# Mutating a nanobody against a bacterial rhodanese domain-containing protein

The target is a bacterial rhodanese domain-containing protein.

Target sequence: MSKSLADLVREALTEVREISPEEVRALLDRPDRGGWEIVDVREADEYAAGHVPGARHYPRGFLEVKADLEHAKRDAWLSSGRERPMILYCGGGNRSALAVQALQRMGFTRLLSMAEGWHGWTDRGYPVATPG

Starting nanobody, numbered sequentially along the chain: QVQLQESGGGLVQAGGSLRLSCAASGIIIGINSMAWYRQTPGKQRERIAIIQSSGRTNYVDSVKGRFTISRDDAKNTMYLQMNSLIPEDTAVYYCNLFSIADGVWNEFWGRGTQVTVSS

In silico complex, binder last:
């Protein structure tokens, strides 16, 4: 019997901790986001249409490649982030839960997934940024 | 200051039920993830149930279908309904709350409540 998306997310959430949009919103009011980085793992068109202020963009499809310590196409900032406090988010919290699970298995220790994702953020009327 | 206080533990016969409560003060629980852990002597604490900030719940296999985690935001209290108890459920049960106040990764713990299941 094959697993559904819901099955995969349920499994991920046994290892992954969520953070609420309200908590993330409160971090924006603190100097330097209280030391937390925000990472949007959605696709390029989603990020361009609007994202959480200050969010970096690392689409889930290449996340592990960009995070790897040895891969030739690694990203310097992400691949050095195993101790960096980072909050990942997607549209609704499913893709980001899976992304956090993957990175935790690669040795990342300070990760959270934002519950409800971008939809939860915009439903609350919270600030929106766009690329330059 | 954040304080968590468990209650509802005690002695119960196998097959019975208990409801544990965790009252929180100094923090609003409705936007935080909370969990129940349990510990038997000489072993590490085991997270057995979690209620995420989204309201999504997860359980370890050994309690799935028998235990239910819930919260009442108006009372600022989390619960663990424990049904069909077996002697292997005997442990100290701890309430846990996760927060990133001031950007710091914090876990807050209650003092624990003893649950003893007799055969």
């Amino acid at each position: 019997m094959s697993k559904s998306l819901a099955d995969l997310v349920r499994e991920a959430l046994t290892e992954v901790r969520e953070i609420s949009p309200e908590e993330v919103r409160a971090l924006l009011d603190r100097p330097d986001r209280g030391g937390w980085e925000i990472v949007d793992v959605r696709e390029a068109d989603e990020y361009a249409a609007g994202h959480v202020p200050g969010a970096r963009h690392y689409p889930r499809g290449f996340l592990e490649v960009k995070a790897d310590l040895e891969h030739a196409k690694r990203d310097a900032w992400l691949s050095s982030g195993r101790e960096r406090p980072m909050i990942l988010y997607c549209g609704g919290g499913n893709r980001s839960a899976l992304a956090v699970q993957a990175l935790q298995r690669m040795g990342f220790t300070r990760l959270l997934s934002m519950a409800e994702g971008w939809h939860g953020w915009t439903d609350r009327g919270y600030p929106v940024a766009t690329p330059g | 200051q954040v304080q968590l206080q468990e209650s509802g533990g005690g002695l119960v016969q196998a097959g019975g039920s208990l409801r544990l409560s965790c009252a929180a003060s100094g923090i609003i629980i409705g936007i935080n993830s909370m969990a129940w852990y349990r510990q038997t002597p000489g072993k590490q604490r085991e997270r057995i149930a979690i209620i995420q900030s989204s309201g999504r719940t997860n359980y370890v296999d050994s309690v799935k279908g028998r235990f239910t985690i819930s919260r009442d935001d108006a009372k600022n209290t989390m619960y663990l309904q424990m049904n069909s108890l077996i002697p292997e459920d005997t442990a100290v049960y701890y309430c846990n709350l996760f927060s990133i106040a001031d950007g710091v990764w914090n876990e807050f713990w209650g003092r624990g409540t003893q649950v003893t299941v007799s055969s």

All structures here are computed rather than measured, so read every effect on binding as a prediction.

## Trial 1

Problem: What's the likely effect of Q52R and R56K in the binder's CDR2, with G103Y in CDR3?

Solution: Likely a large loss in binding. In the starting binder, Gln52 hydrogen-bonds to the target backbone at Leu13, Val16 and Glu18, Arg56 forms a salt bridge with target Glu18, and the Gly103 backbone bonds to target Trp36. The variant cannot be placed reliably. Arginine cannot reproduce glutamine's paired hydrogen-bond donor and acceptor, which may matter, but any of the three mutations could be responsible.

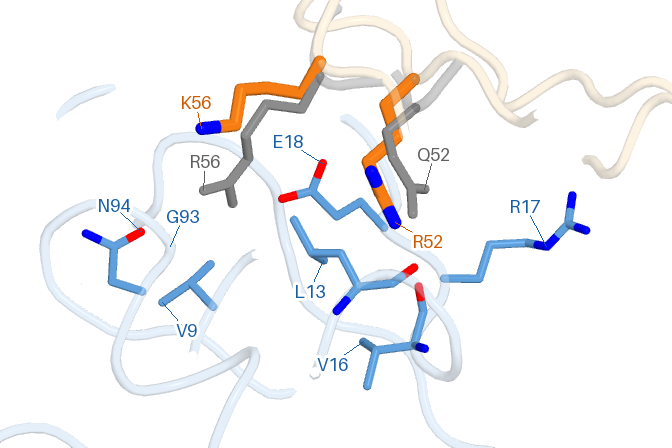
Q52R and R56K overlaid on the earlier pose near target Leu13, Val16 and Glu18, with old side chains gray, new ones orange and target residues blue. Only one of the repeated predictions is pictured each time, with dashes for its possible hydrogen bonds; some don't hold up in repeat predictions, and the text doesn't count them.

## Trial 2

Problem: Are S33L in CDR1 and F98D and S99R in CDR3 likely to hurt the interaction?

Solution: Yes, they likely hurt it badly. Binder Ser33 and Phe98 both lie against target Arg17, Phe98 also meets target Leu112, and Ser99 only grazes target Glu23. No dependable binding arrangement emerges for the variant. Plausibly, aspartate removes a useful nonpolar surface or leucine crowds a small site.

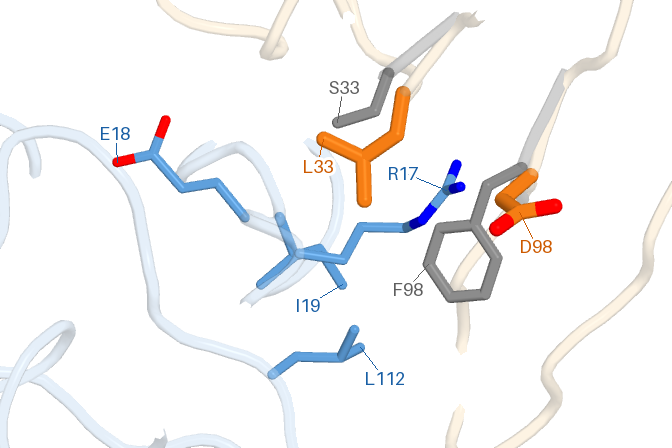
S33L and F98D overlaid on the earlier pose near target Arg17, Glu18 and Leu112.

## Trial 3

Problem: Gain, loss or no change from I100W in CDR3?

Solution: A large predicted loss. Binder Ile100 nestles among target Ile19, Leu27 and Trp36, and this mutation alone leaves the binder's placement uncertain. Tryptophan is hydrophobic too, but its broad, rigid rings are probably too large for this patch.

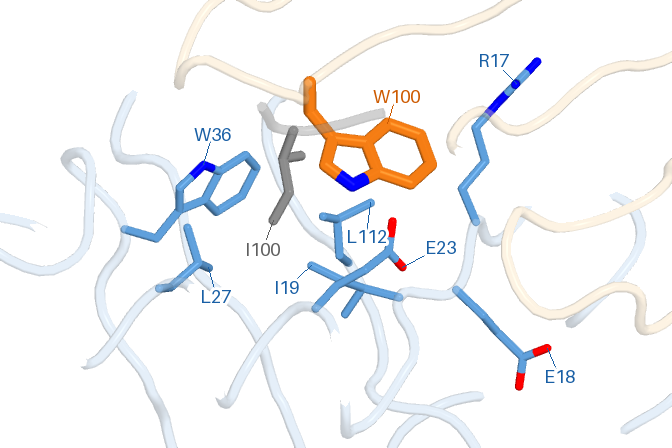
I100W with target Ile19, Leu27 and Trp36.

## Trial 4

Problem: What's the likely effect of I50L in CDR2?

Solution: Likely a loss in binding. Binder Ile50 brushes target Arg17, while Leu50 brushes target Leu13 instead. Such marginal contacts do not explain the result.

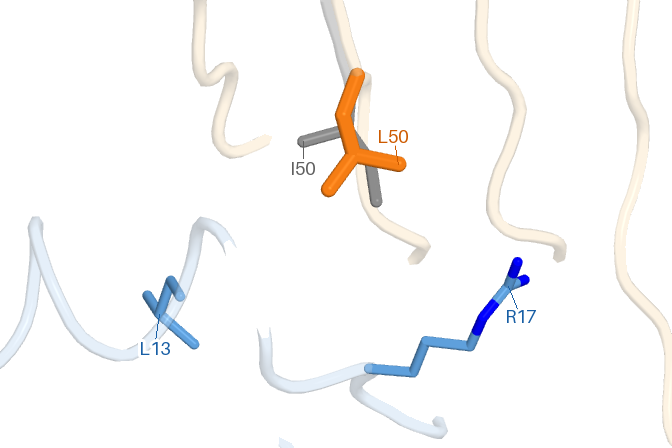
I50L with target Leu13 and Arg17.

## Trial 5

Problem: Would you expect F98L, A101P, D102G and E107D, all in CDR3, to hurt the interaction?

Solution: Yes, they likely do. Binder Leu98 keeps phenylalanine's contact with target Arg17 but no longer reaches target Leu112. Gly102 trades a salt bridge to target Arg30 for a backbone hydrogen bond, while positions 101 and 107 make little or no contact either way. Elsewhere, binder Ser54 and Asn58 lose hydrogen bonds, and Ile100 leaves target Leu27. Reduced packing and the missing charge pair are plausible causes.

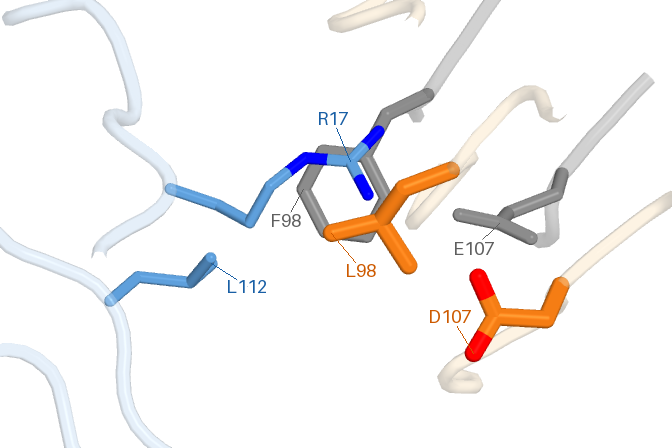
F98L and E107D with target Arg17 and Leu112.

## Trial 6

Problem: Gain, loss or no change from S54G in CDR2?

Solution: A predicted gain. Binder Ser54 hydrogen-bonds to target Glu18, whereas Gly54 makes no lasting contact. However, new hydrogen bonds link binder Ser33 and Tyr37 to target Arg17, and binder Ser53 to target Glu23. Glycine's backbone freedom may let the binder settle more favorably. S54G is carried forward in the best design so far.

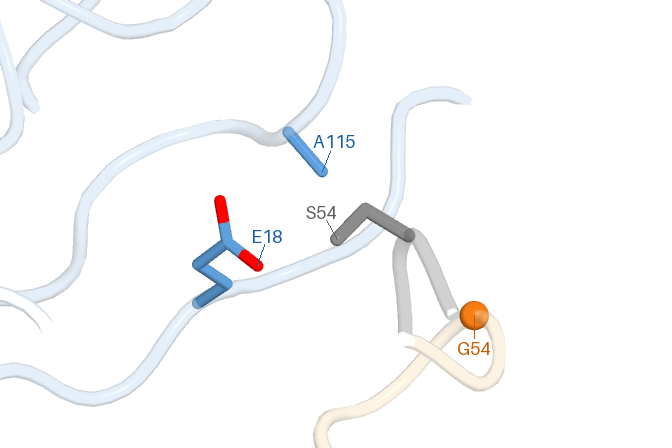
S54G with target Glu18 and Ala115.

## Trial 7

Problem: What's the likely effect of I29G and N32L in CDR1, with E107D in CDR3?

Solution: Likely a gain in binding. Binder Asn32 has no stable contact at this stage, but Leu32 rests against target Ile19 and Glu23. Position 29 stays off the interface, and Asp107 preserves the salt bridge that Glu107 now makes with target Arg17. The added nonpolar packing may outweigh losses elsewhere, including binder Ser33's hydrogen bond to Arg17, although N32L is not tested alone. All three mutations are kept.

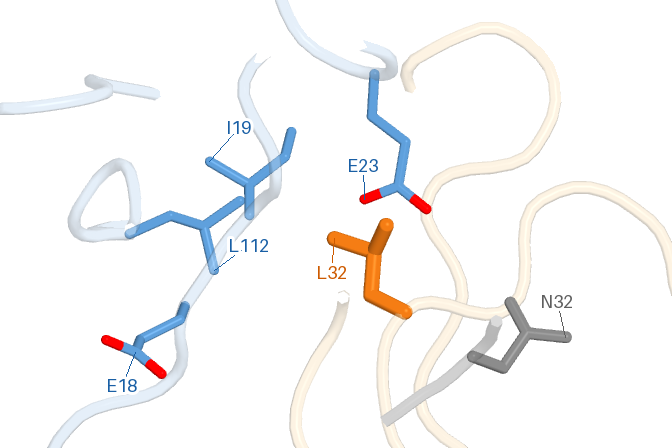
N32L with target Ile19 and Glu23.

## Trial 8

Problem: Is the interaction likely to suffer from S33Y in CDR1, Y59M in CDR2 and F98Y in CDR3?

Solution: Yes, probably severely. Binder Ser33 and Tyr59 only skim target Arg17 and Thr14, respectively, while Phe98 sits against target Arg17 and Leu112. The variant's position is too uncertain to assign contacts. A new ring at 33 and an extra hydroxyl at 98 may overcrowd the space around Arg17.

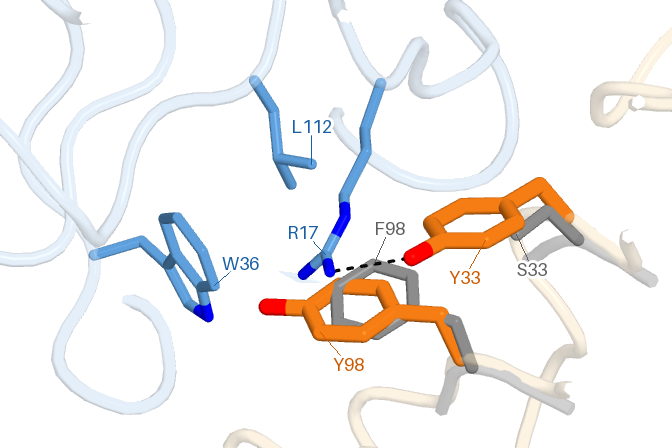
F98Y and S33Y with target Arg17, Trp36 and Leu112.

## Trial 9

Problem: Gain, loss or no change from N58M and Y59H in CDR2, with F98N and D102W in CDR3?

Solution: A large predicted loss. Binder position 58 shifts from target Leu13 to Arg10 and Thr14, and position 59 loses its faint touch on Thr14. Binder Asn98 gains a hydrogen bond to target Arg17 but gives up Leu112. Trp102 leans on target Arg30 without aspartate's salt bridge. Other contacts come and go, and the new ones apparently cannot make up for the lost packing and charge pairing.

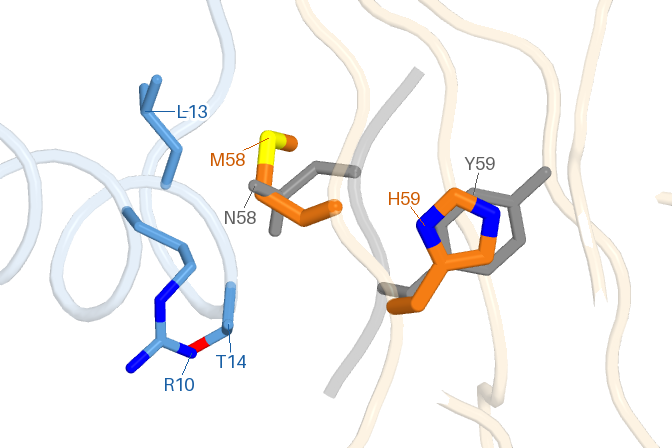
N58M and Y59H with target Arg10, Leu13 and Thr14.

## Trial 10

Problem: What's the likely effect of A101V in CDR3?

Solution: A predicted loss in binding. Neither residue touches the target consistently, so the contacts offer no explanation. Branched valine might alter the loop's preferred shape.

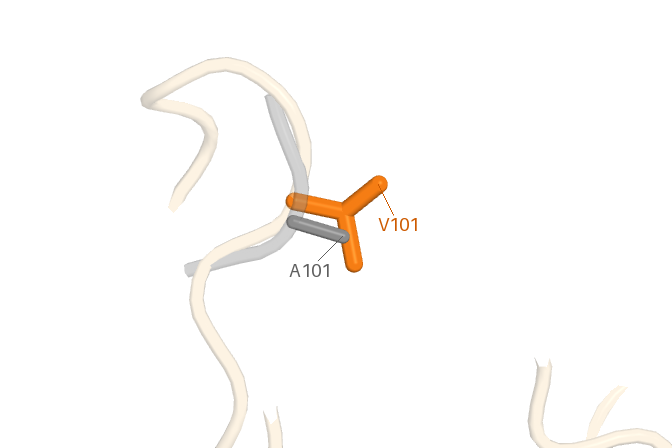
A101V, with no target residue near enough to draw.

## Trial 11

Problem: Are I31N in CDR1, S53N in CDR2, and F98D and D102Q in CDR3 likely to hurt the interaction?

Solution: Yes, the predicted damage is large. Binder Ile31 is peripheral, but Ser53 touches target Ile19 and hydrogen-bonds to target Glu23 and the Ser20 backbone. F98D removes the ring beside target Arg17 and Leu112, and D102Q removes the charge paired with target Arg30. The variant has no trustworthy modeled fit, and the blame cannot be divided.

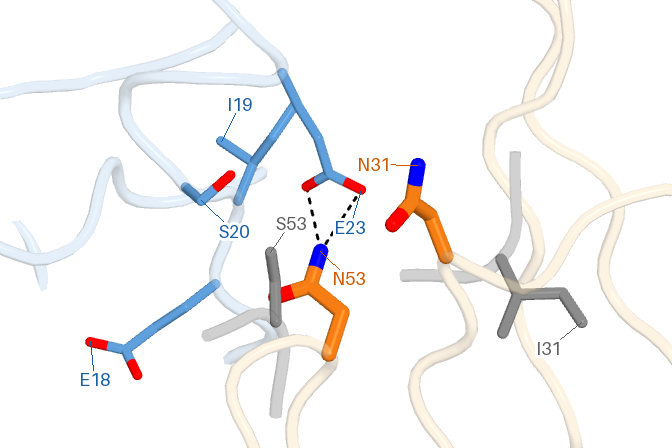
S53N and I31N with target Ile19, Ser20 and Glu23.

## Trial 12

Problem: Gain, loss or no change from N58D in CDR2?

Solution: A predicted loss. Binder Asn58 lies against target Leu13, whereas Asp58 holds no lasting contact. The two are similar in size, so the likely difficulty is placing a charge beside a nonpolar side chain.

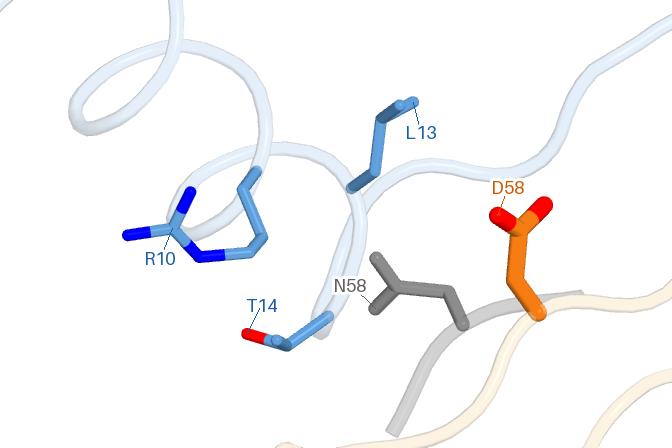
N58D with target Arg10, Leu13 and Thr14.

## Trial 13

Problem: What's the likely effect of G54S, R56S and T57A in CDR2, with I100L in CDR3?

Solution: Likely a gain in binding. Binder Arg56's salt bridge to target Glu18 disappears, and Ser54, Ser56 and Ala57 make no persistent contacts. Leu100 stays against target Trp36 but leaves Leu27, while binder Tyr37 and Arg47 lose hydrogen bonds. These losses do not explain the improvement, and no single mutation can be credited. All four are kept, restoring the original serine at 54.

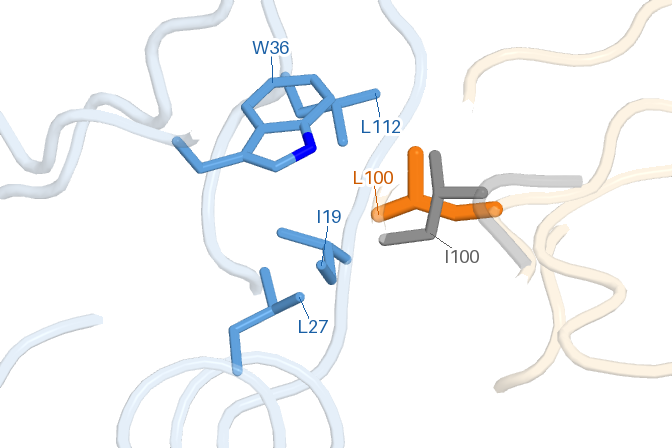
I100L with target Ile19, Leu27 and Trp36.

## Trial 14

Problem: Would you expect I28T in CDR1 to hurt the interaction?

Solution: No, it probably stays about the same. Neither isoleucine nor threonine engages the target here, which may be why the added polarity matters little. The mutation is not kept.

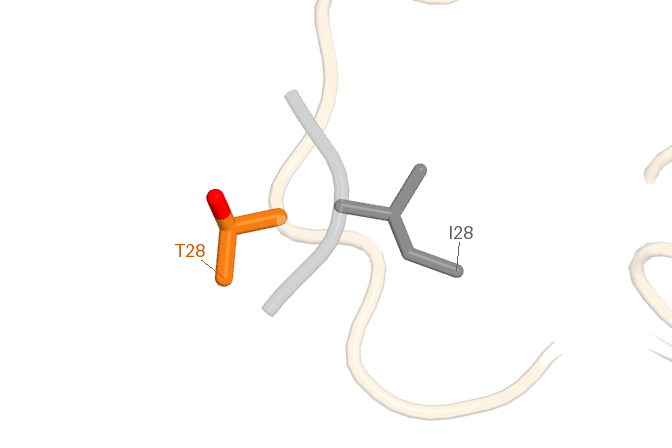
I28T, with no target residue near enough to draw.

## Trial 15

Problem: Gain, loss or no change from L32F in CDR1, Q52N and Y59W in CDR2, and L100R in CDR3?

Solution: A large predicted loss. In the best design so far, Leu32 meets target Ile19 and Glu23, Gln52 bonds to the target backbone at Val16 and Glu18, Tyr59 grazes target Thr14, and Leu100 rests on target Trp36. The variant cannot be positioned with confidence. Asparagine may be too short for those backbone bonds, and arginine may suit the nonpolar patch poorly.

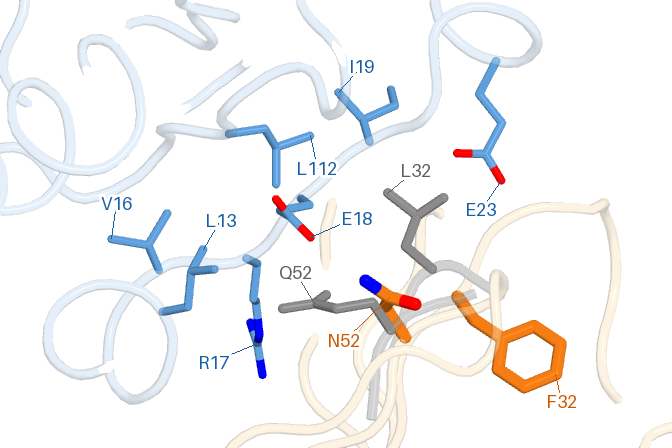
Q52N and L32F overlaid on the earlier pose near target Val16, Glu18, Ile19 and Glu23.

## The best design and what the predictions favor

The best design overall comes from trial 13 and is predicted to bind far better than the start, with a confidently modeled interface. It carries I29G, N32L, R56S, T57A, I100L and E107D.

Final sequence: QVQLQESGGGLVQAGGSLRLSCAASGIIGGILSMAWYRQTPGKQRERIAIIQSSGSANYVDSVKGRFTISRDDAKNTMYLQMNSLIPEDTAVYYCNLFSLADGVWNDFWGRGTQVTVSS

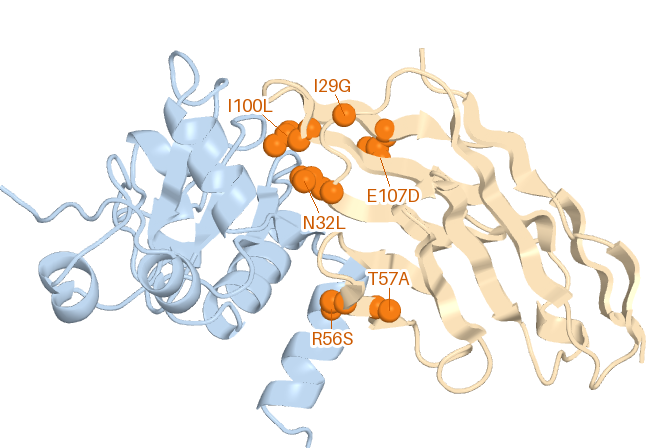
The final complex, with the target pale blue, the binder pale orange and side chains that differ from the start as orange spheres.

The predictions favor nonpolar side chains of suitable size: binder Leu32 against target Ile19, Leu100 against target Trp36, and Phe98 across target Arg17 and Leu112. Every variant replacing Phe98 fares worse, although none changes it alone. Binder Trp105, never mutated, covers target Trp36, Arg110 and Leu112.

Polar contacts complete the modeled interface. Binder Asp102 and Asp107 pair with target Arg30 and Arg17, respectively, and binder Asn96 also hydrogen-bonds to Arg17. Binder Gln52 and Arg47 bond to the target backbone, the Gly103 backbone bonds to target Trp36, and neutral Asn58 lies beside target Leu13 and Thr14. The salt bridge from binder position 56 appears dispensable.

The predictions argue against tryptophan at binder position 100 and aspartate at 58, and even against the modest changes I50L and A101V. With less certainty, since those mutations come in groups, they also disfavor bulk at 33, replacing Gln52 and removing the negative charge at 102.